Mutations in a 67-residue minibinder against an Impact N-terminal domain-containing protein

The binder covers a patch of the target built from two helices and the loops beside them. The patch is mixed in character: greasy side chains and glycines lie among several lysines and arginines, with an acidic residue towards one end. The target is an Impact N-terminal domain-containing protein from Deferribacterales. All structures and binding effects described here are computed rather than measured, and any of them could be wrong.

Target sequence: MLTVLKSYIETYEVKKSKFISHLVPINQFKEYLKILRDEHQKANHIVWAYRRLNGNGIIEERETDDGEPKNSSGKPTLRVLQGNNLVNVAILTVRYFGGIKLGVGGLVKAYTESAARVVKNAELIDLLSKEKRNFEIDIRKYDHFMYFIKKYNLSLIDNQFLGEKVKLTVEGNKENLELLFNISKGFN

Starting binder sequence: SEEIERLARRAARAKLAGDNKKYFEIYERLIDIMGDDDDEDPGSGLDLIERIESRIAEAMREIRRAQ

Folding the sequences together gives this model.
């Protein structure tokens, strides 16, 4: 399962129509929808889809065509999310009509391409990934270092007592491992 | 039409194998072909996405029946 930690934007043009796709973390979806409606009041449609992992571990999928022909836009957008195994994200696409009709098949293809482009340019993060990092500290400071391991919600995987030093293998998320690394200089 | 049937079977095999990337690539091909022929089934009431997914589902049933 993949996700994003920040928003991304891409523009796709076909037959002078412009499609502006936003890939956003799901917790920003309602805010982005409001912003896009306020900023793009002349846009005919704001199409979106999301996939959300709920508290029961079930993936909730939602989409809208927002007045585009039935299943011409929301479903294609959702299929891009499904095909990329993306969760806890939304894609919102604003369309400006360019004066040349695309047809229903053309709309399906354009919304698919616009969504696919914003995903291609995003940094996708494995939702369940954990990292391991090695530390070497003064043995007399071992208990104090263990306090910070617990404080940063990290796990001690292994330790080796080597004279006056202890080698530690610690596992957890990358950001908290960086916090531990930054303070570890005072424990050497 | 024969190409549509062939692509629907290939998409069905990809979906049964869990190959999401290949499935989606073939899905886009079906959009291109069936989108140009959107008028072939005007009396059905099915939109383009429903027609594509119905053909893939039928192909999946045929593959399972042959196994």
């Amino acid at each position: 399962m993949l996700t994003v930690l920040k928003s991304y934007i891409e523009t796709y043009e076909v037959k002078k129509s412009k499609f502006i796709s936003h890939l956003v973390p799901i917790n920003q979806f309602k805010e982005y929808l409001k912003i896009l409606r306020d900023e793009h009041q002349k846009a005919n449609h704001i199409v979106w889809a999301y996939r959300r992992l709920n508290g029961n571990g079930i993936i909730e999928e939602r989409e809208t065509d927002d007045g585009e022909p039935k299943n011409s836009s929301g479903k294609p957008t959702l299929r891009v999310l499904q095909g990329n195994n993306l969760v806890n994200v939304a894609i919102l696409t604003v369309r400006y009509f360019g004066g040349i009709k695309l047809g229903v098949g053309g709309l399906v293809k354009a919304y698919t391409e616009s969504a696919a482009r914003v995903v291609k340019n995003a940094e996708l993060i494995d939702l369940l990934s954990k990292e391991k990092r090695n530390f070497e500290i003064d043995i007399r400071k071992y208990d104090h270092f263990m306090y910070f391991i617990k404080k940063y919600n990290l796990s001690l995987i292994d330790n080796q007592f080597l004279g006056e030093k202890v080698k530690l293998t610690v596992e957890g998320n990358k950001e908290n491992l960086e916090l531990l690394f930054n303070i570890s200089k005072g424990f050497n | 039409s024969e190409e549509i049937e062939r692509l629907a079977r290939r998409a069905a095999r990809a979906k049964l194998a869990g190959d999401n990337k290949k499935y989606f690539e073939i899905y886009e091909r079906l959009i291109d072909i069936m989108g140009d022929d959107d008028d072939e089934d005007p009396g059905s009431g099915l939109d383009l996405i429903e027609r594509i997914e119905s053909r893939i589902a039928e192909a999946m049933r045929e593959i399972r029946r042959a196994q």

The binder has three helices, and the second and third face the target. On helix 2, F24 lies against target R79, I31 against V108 and K109, and D32 forms a salt bridge with K109. In the loop before helix 3, D47 hydrogen-bonds to N71. On helix 3, L48 meets V108, I49 meets N71 and P76, E50 pairs with K70, and E53 pairs with R79. Each mutant below is built on the working design, meaning the best design so far, and replaces it only if it ranks better.

The first mutant is Y27Q + I49N + E53D. In the starting binder, Y27 only grazes target R79, I49 rests on N71 and P76, and E53 holds its salt bridge with R79. The mutant is predicted to bind far worse, so the starting binder remains the working design. The model finds no reliable placement for it, and no new contacts can be read. I49N may contribute, since it puts a polar amide where a greasy side chain met P76, but the three mutations are not separated.

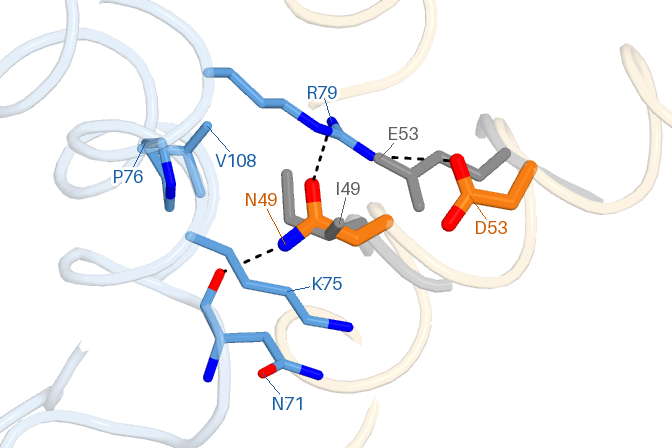
I49N + E53D, with the old side chains in gray, the new ones in orange and target residues including N71, P76 and R79 in blue. Here and below, any dashes link polar atoms that lie close in one sampled model; some don't hold up in repeat predictions, and the text doesn't count them.

The next mutant is E28R + D32W + E40S. E28 sits on helix 2 with slight contact to target T112, D32 pairs with K109, and E40 is in a loop without steady contact. This mutant ranks better, and all three mutations enter the working design. R28 now forms a salt bridge with E113, while W32 lies against K109 and hydrogen-bonds to it through its own backbone. I31 gains T112, I49 loses N71, and E50 loses K70. A likely reason is charge: an arginine suits the acidic E113 better than a glutamate does, although the mutations came together.

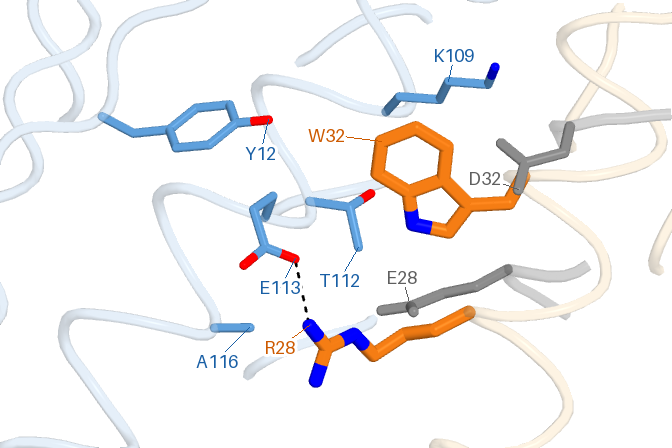
D32W + E28R, drawn with target residues K109, T112, E113 and A116.

K21F + Y27R + R28Y follows, all on helix 2. K21 lies close to target G83 without firm contact, Y27 now rests on R79, and R28 holds the salt bridge with E113. The mutant scores far below the working design, which stays unchanged. Its pose is not trustworthy enough to show what the new side chains touch. Y27R would set one positive charge near another at R79, and R28Y gives up the charge facing E113; either could matter.

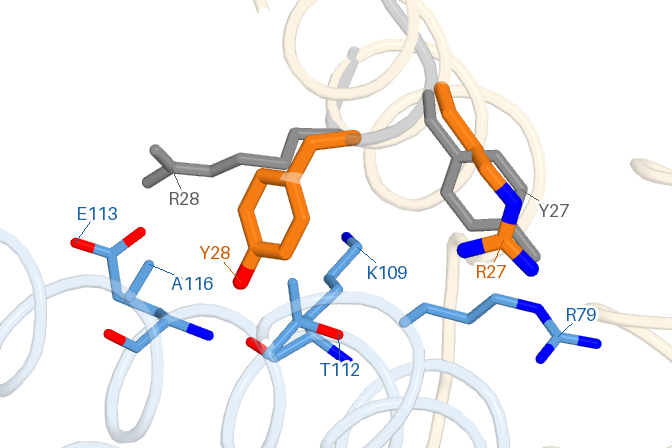
R28Y + Y27R, the mutant laid onto the working design's pose, with target residues R79, K109, T112 and E113.

The mutant F24L + D39S + P42E changes one interface residue and two loop residues. F24 covers target R79, V80 and G83; D39 and P42 have no steady contact. The combination is computed to be favorable and is carried forward. L24 keeps V80 and G83 but gives up R79, and neither S39 nor E42 gains a steady contact. Elsewhere, N20 reaches G83, R28 touches T112, and I49 regains N71. The smaller leucine may let its neighbors sit closer, but the loop mutations could also play a part.

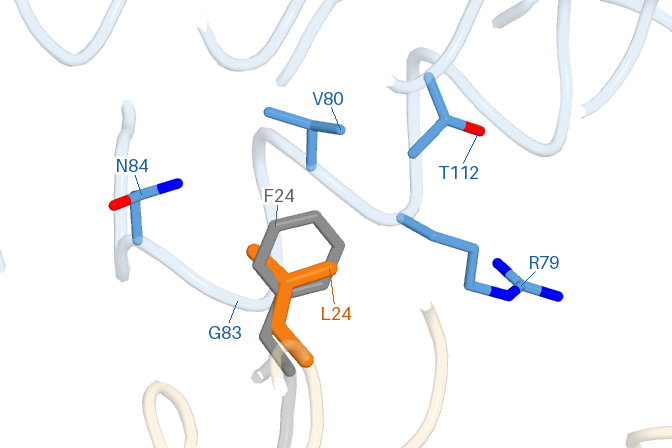
F24L, drawn with target residues R79, V80, G83, N84 and T112.

A17E + W32D + D38A comes next. A17, on helix 1, touches nothing on the target; W32 lies against K109; and the D38 side chain hydrogen-bonds to the backbone of G105. This mutant ranks better than the working design and takes its place, returning position 32 to its original aspartate. D32 still contacts K109, whereas A38 loses the bond to G105 and E17 makes no steady contact. The contacts do not explain the gain.

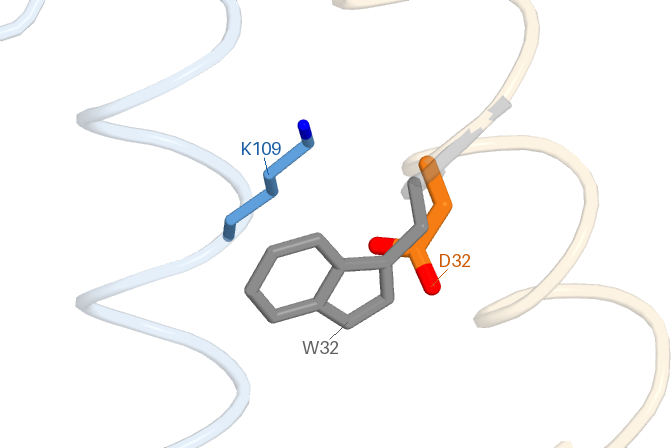
W32D, drawn with target residue K109.

Y27A + D32W + D47T alters three contact positions. Y27 rests on target R79, D32 on K109, and D47 both touches N71 and hydrogen-bonds to it. The mutant is expected to hurt binding badly, and none of its mutations is kept. The model cannot place it with confidence. Y27A removes an aromatic ring from beside R79, a plausible loss, but the three changes cannot be told apart.

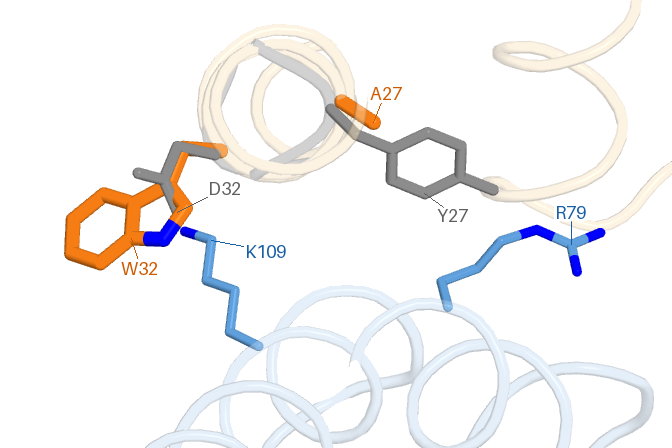
D32W + Y27A, the mutant laid onto the working design's pose, with target residues R79 and K109.

In L24K + D32A + E53D, L24 covers target V80 and G83, D32 touches K109, and E53 is bridged to R79. The prediction is far worse binding, and the working design stands. Again there is no dependable pose to compare. Lysine brings a charge to a position that meets the greasy V80, which probably suits it poorly, though D32A and E53D change charged partners at the same time.

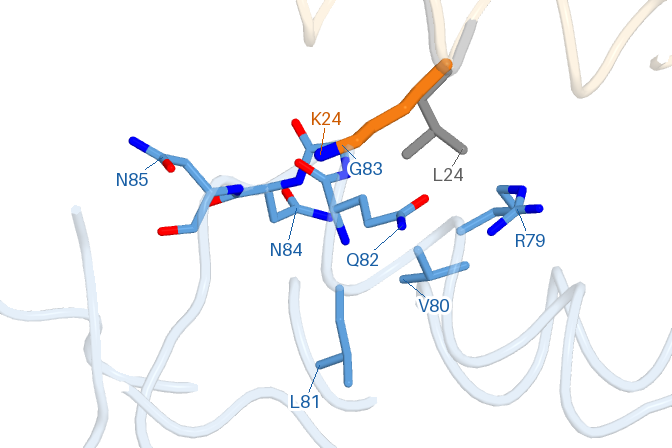
L24K, the mutant laid onto the working design's pose, with target residues R79, V80, G83 and N85.

R28L is a single mutation. R28 touches target T112 and forms the salt bridge with E113. The mutant ranks far worse, leaving the working design as it was, and its placement is too uncertain to read. Because nothing else changes, the predicted loss belongs to this position; leucine cannot offer E113 a positive charge, which is the likely reason.

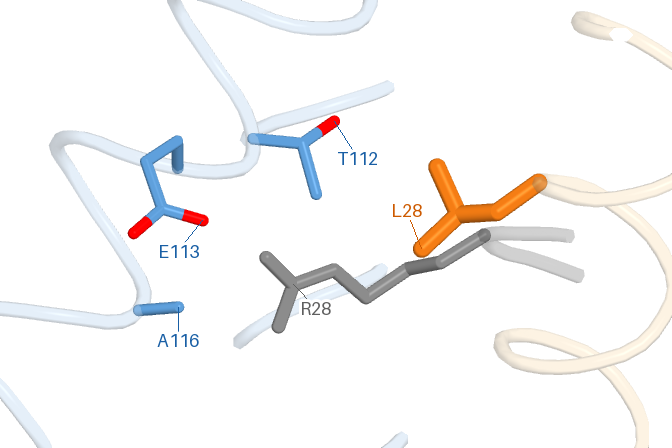
R28L, drawn with target residues T112, E113 and A116.

R28Y tests the same position alone, starting from the same contacts with target T112 and E113. This mutant, too, scores far below the working design and is not kept, and no reliable pose emerges. Tyrosine is large and has a polar group but carries no positive charge, so the loss again fits a need for charge opposite E113.

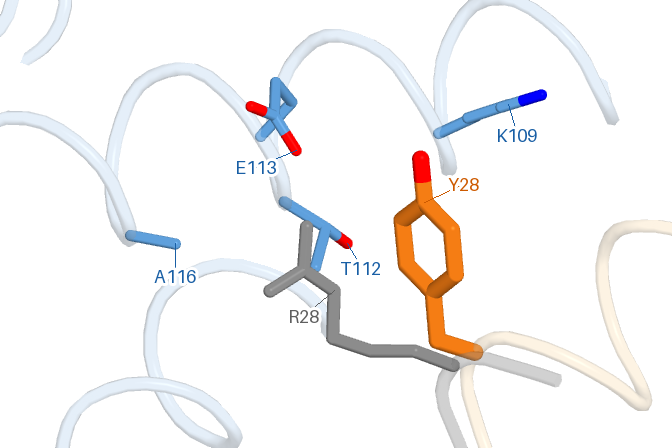
R28Y, drawn with target residues K109, T112, E113 and A116.

Y27F + I31F + E53P touches both interface helices. Y27 lies on target R79, I31 on V108 and K109, and E53 pairs with R79. The set is computed to be strongly unfavorable, and the working design is retained. No new contacts can be trusted. E53P removes an acid that faces R79 and puts a proline, which often disturbs helices, into helix 3; this may be enough to mask whatever the two phenylalanines do.

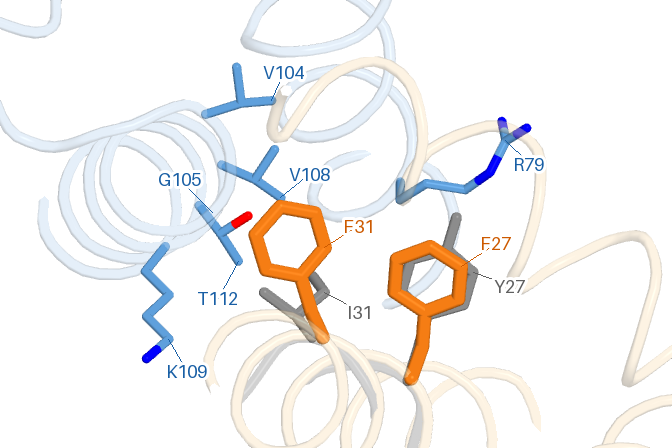
I31F + Y27F, the mutant laid onto the working design's pose, with target residues R79, V104, V108 and K109.

N20L is another single mutation, at a helix 2 position where N20 rests on target G83. It is predicted to bind far worse, and N20 stays in the working design. The model offers no firm placement for the leucine. The size of the two side chains is similar, so the loss of the polar amide is the likelier cause.

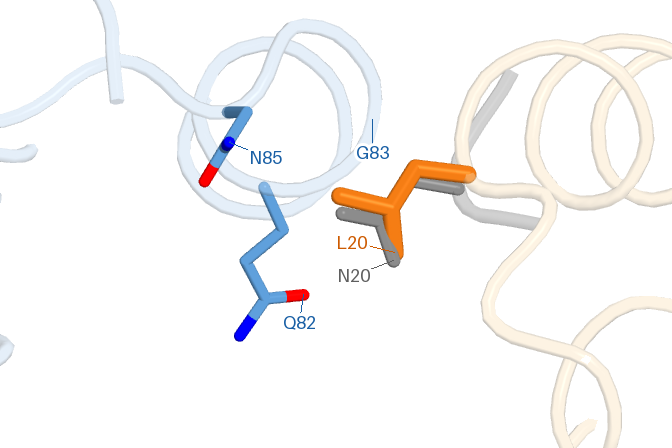
N20L, drawn with target residues Q82, G83 and N85.

G35K + D47K + E50N changes the charge along one side of the binder. G35 lies near target G105 with little contact, D47 hydrogen-bonds to N71, and E50 forms a salt bridge with K70. The mutant ranks far worse and is set aside, without a pose that can be interpreted. It adds two lysines and removes two acids close to a lysine-bearing part of the target, so charge repulsion is a reasonable guess for the set as a whole.

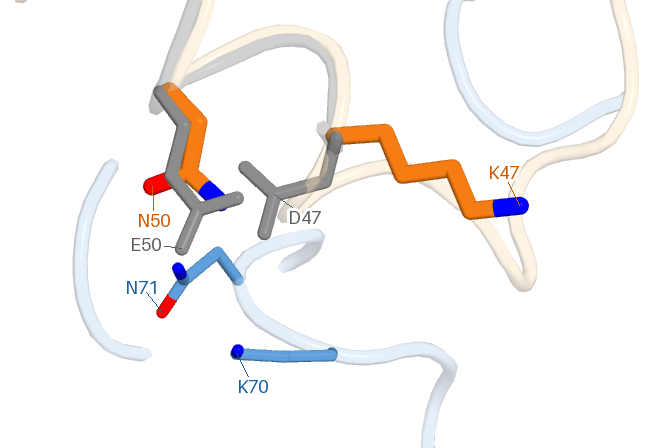
E50N + D47K, the mutant laid onto the working design's pose, with target residues K70 and N71.

I31T + D32A + I49V trims three side chains. I31 covers target V108 and K109, D32 touches K109, and I49 meets N71 and P76. The outcome is again far below the working design, which does not change. The contacts of the trimmed residues cannot be resolved. Less greasy surface against V108 and P76 may explain part of the loss, but no single mutation can be blamed.

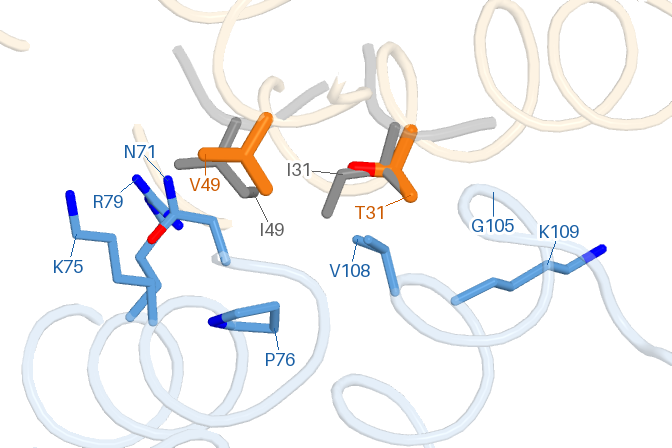
I49V + I31T, drawn with target residues N71, P76, V108 and K109.

With D32E + D47F + E50L, D32 starts in contact with target K109, D47 hydrogen-bonded to N71, and E50 bridged to K70. The mutant is expected to hurt severely, and the working design is kept. Its position on the target is unresolved. D47F and E50L replace two acids with greasy side chains beside N71 and K70, a poor match in polarity, while D32E keeps the charge and adds length.

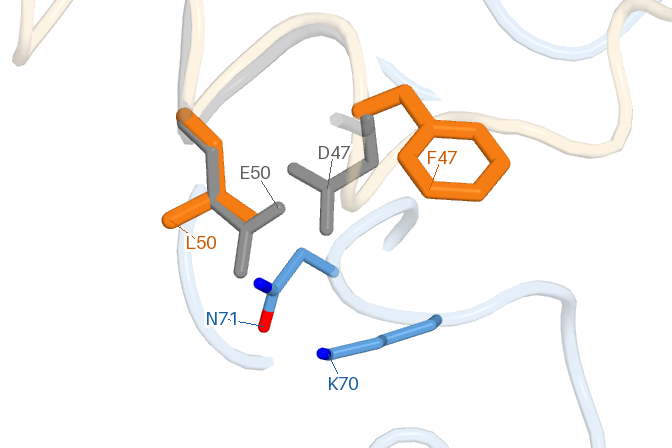
E50L + D47F, the mutant laid onto the working design's pose, with target residues K70 and N71.

Y27N + L48V + E53D reduces three side chains that meet target R79, V108 and R79 respectively, the last through a salt bridge. It ranks far worse than the working design and is not carried forward. With no confident placement, the contacts cannot show why. Loss of the ring beside R79 is one candidate, but it is not isolated.

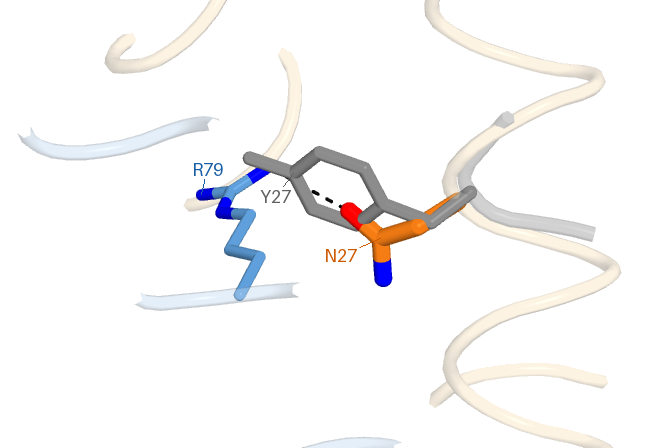
Y27N, drawn with target residue R79.

N20Y + L24W + L48V places two larger aromatic residues on helix 2 and a smaller residue on helix 3. N20 rests on target G83, L24 on V80 and G83, and L48 on V108. The mutant is predicted to bind worse, a plain loss but not a collapse, and the working design stays. Here the pose is readable: Y20 makes only slight contact with G83, W24 spreads over R79, V80, G83 and T112, and V48 still meets V108. R28 loses T112 and I49 loses N71. The added bulk may disturb these neighbors.

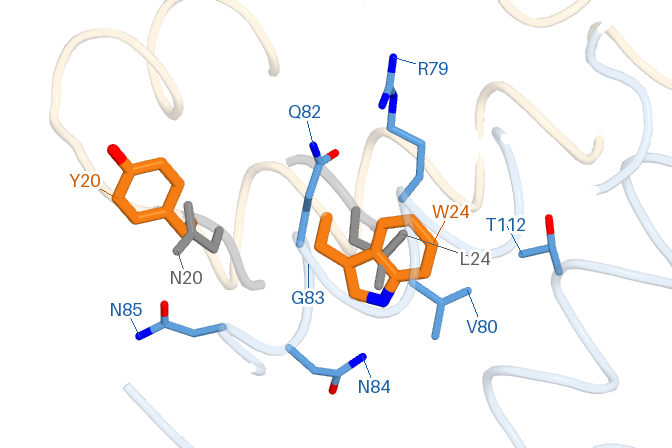
L24W + N20Y, drawn with target residues R79, V80, G83, N85 and T112.

L46E is a single mutation in the loop before helix 3, where L46 has no steady contact with the target. The mutant ranks better and becomes the working design. E46 comes lightly near K70 and V104. The backbones of K21 and S39 now hydrogen-bond to those of G83 and V104, and A38 touches V104, while E50 loses its salt bridge with K70. An acid near K70 is a sensible match in charge, and the gain can be assigned to this mutation.

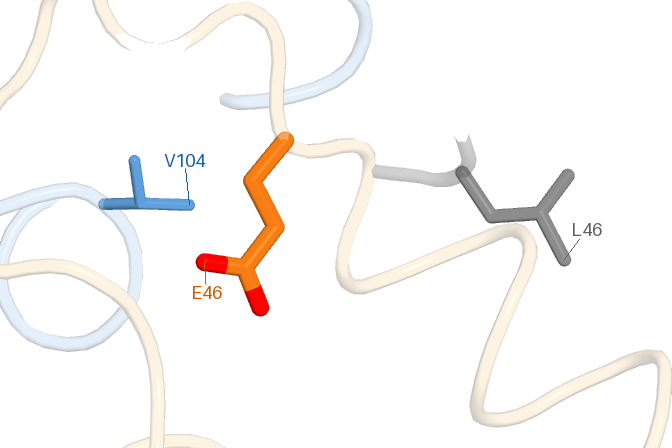
L46E, the old binder laid onto the new pose, with target residue V104.

The L46E mutant is the best design overall and is predicted to bind far better than the starting binder. It differs from the start by A17E, F24L, E28R, D38A, D39S, E40S, P42E and L46E. In its modelled interface, N20 also hydrogen-bonds to target N85, D36 pairs with K109, and the E42 side chain hydrogen-bonds to the backbone of L102 and G103.

Final binder sequence: SEEIERLARRAARAKLEGDNKKYLEIYRRLIDIMGDDASSDEGSGEDLIERIESRIAEAMREIRRAQ

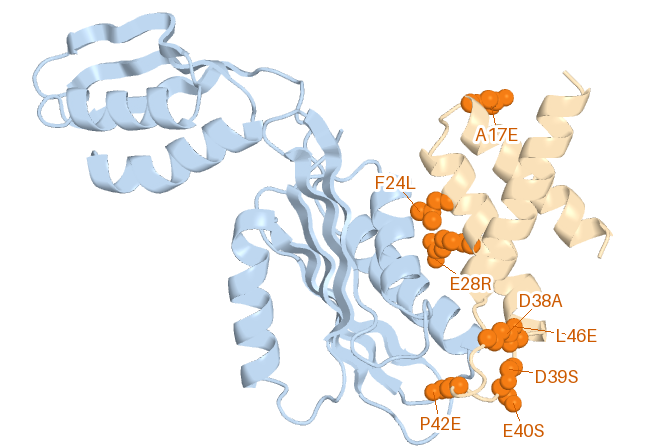
The whole final complex, with the target in pale blue, the binder in pale orange and the side chains that differ from the start as orange spheres.

What this target wants from a binder, as far as the predictions favor anything, is a greasy core edged by well-placed charge. The clearest position is 28, where a positive side chain facing target E113 is favored; leucine and tyrosine each fail there alone. Position 20 favors a small polar residue beside G83 and N85, and leucine alone is strongly disfavored. At position 46, an acid near K70 is favored over leucine.

Other lessons are less certain because the mutations came in groups. Leucine at 24 suits V80 and G83, while lysine and tryptophan there appear only in losing sets. Keeping Y27 against R79, I31 and L48 against V108, and I49 against P76 looks prudent, as every set that replaces any of them ranks worse. The same holds for D47 beside N71 and for E53 opposite R79, where even the shorter acid aspartate appears only in losing sets. Position 32 is unsettled: tryptophan and aspartate each arrive in a favorable set. E50 is also unclear, since its salt bridge with K70 disappears in two mutants that rank better. The predictions advise against removing the positive charge opposite E113, adding positive charge near K70 or R79, and placing greasy side chains where the binder meets polar target residues.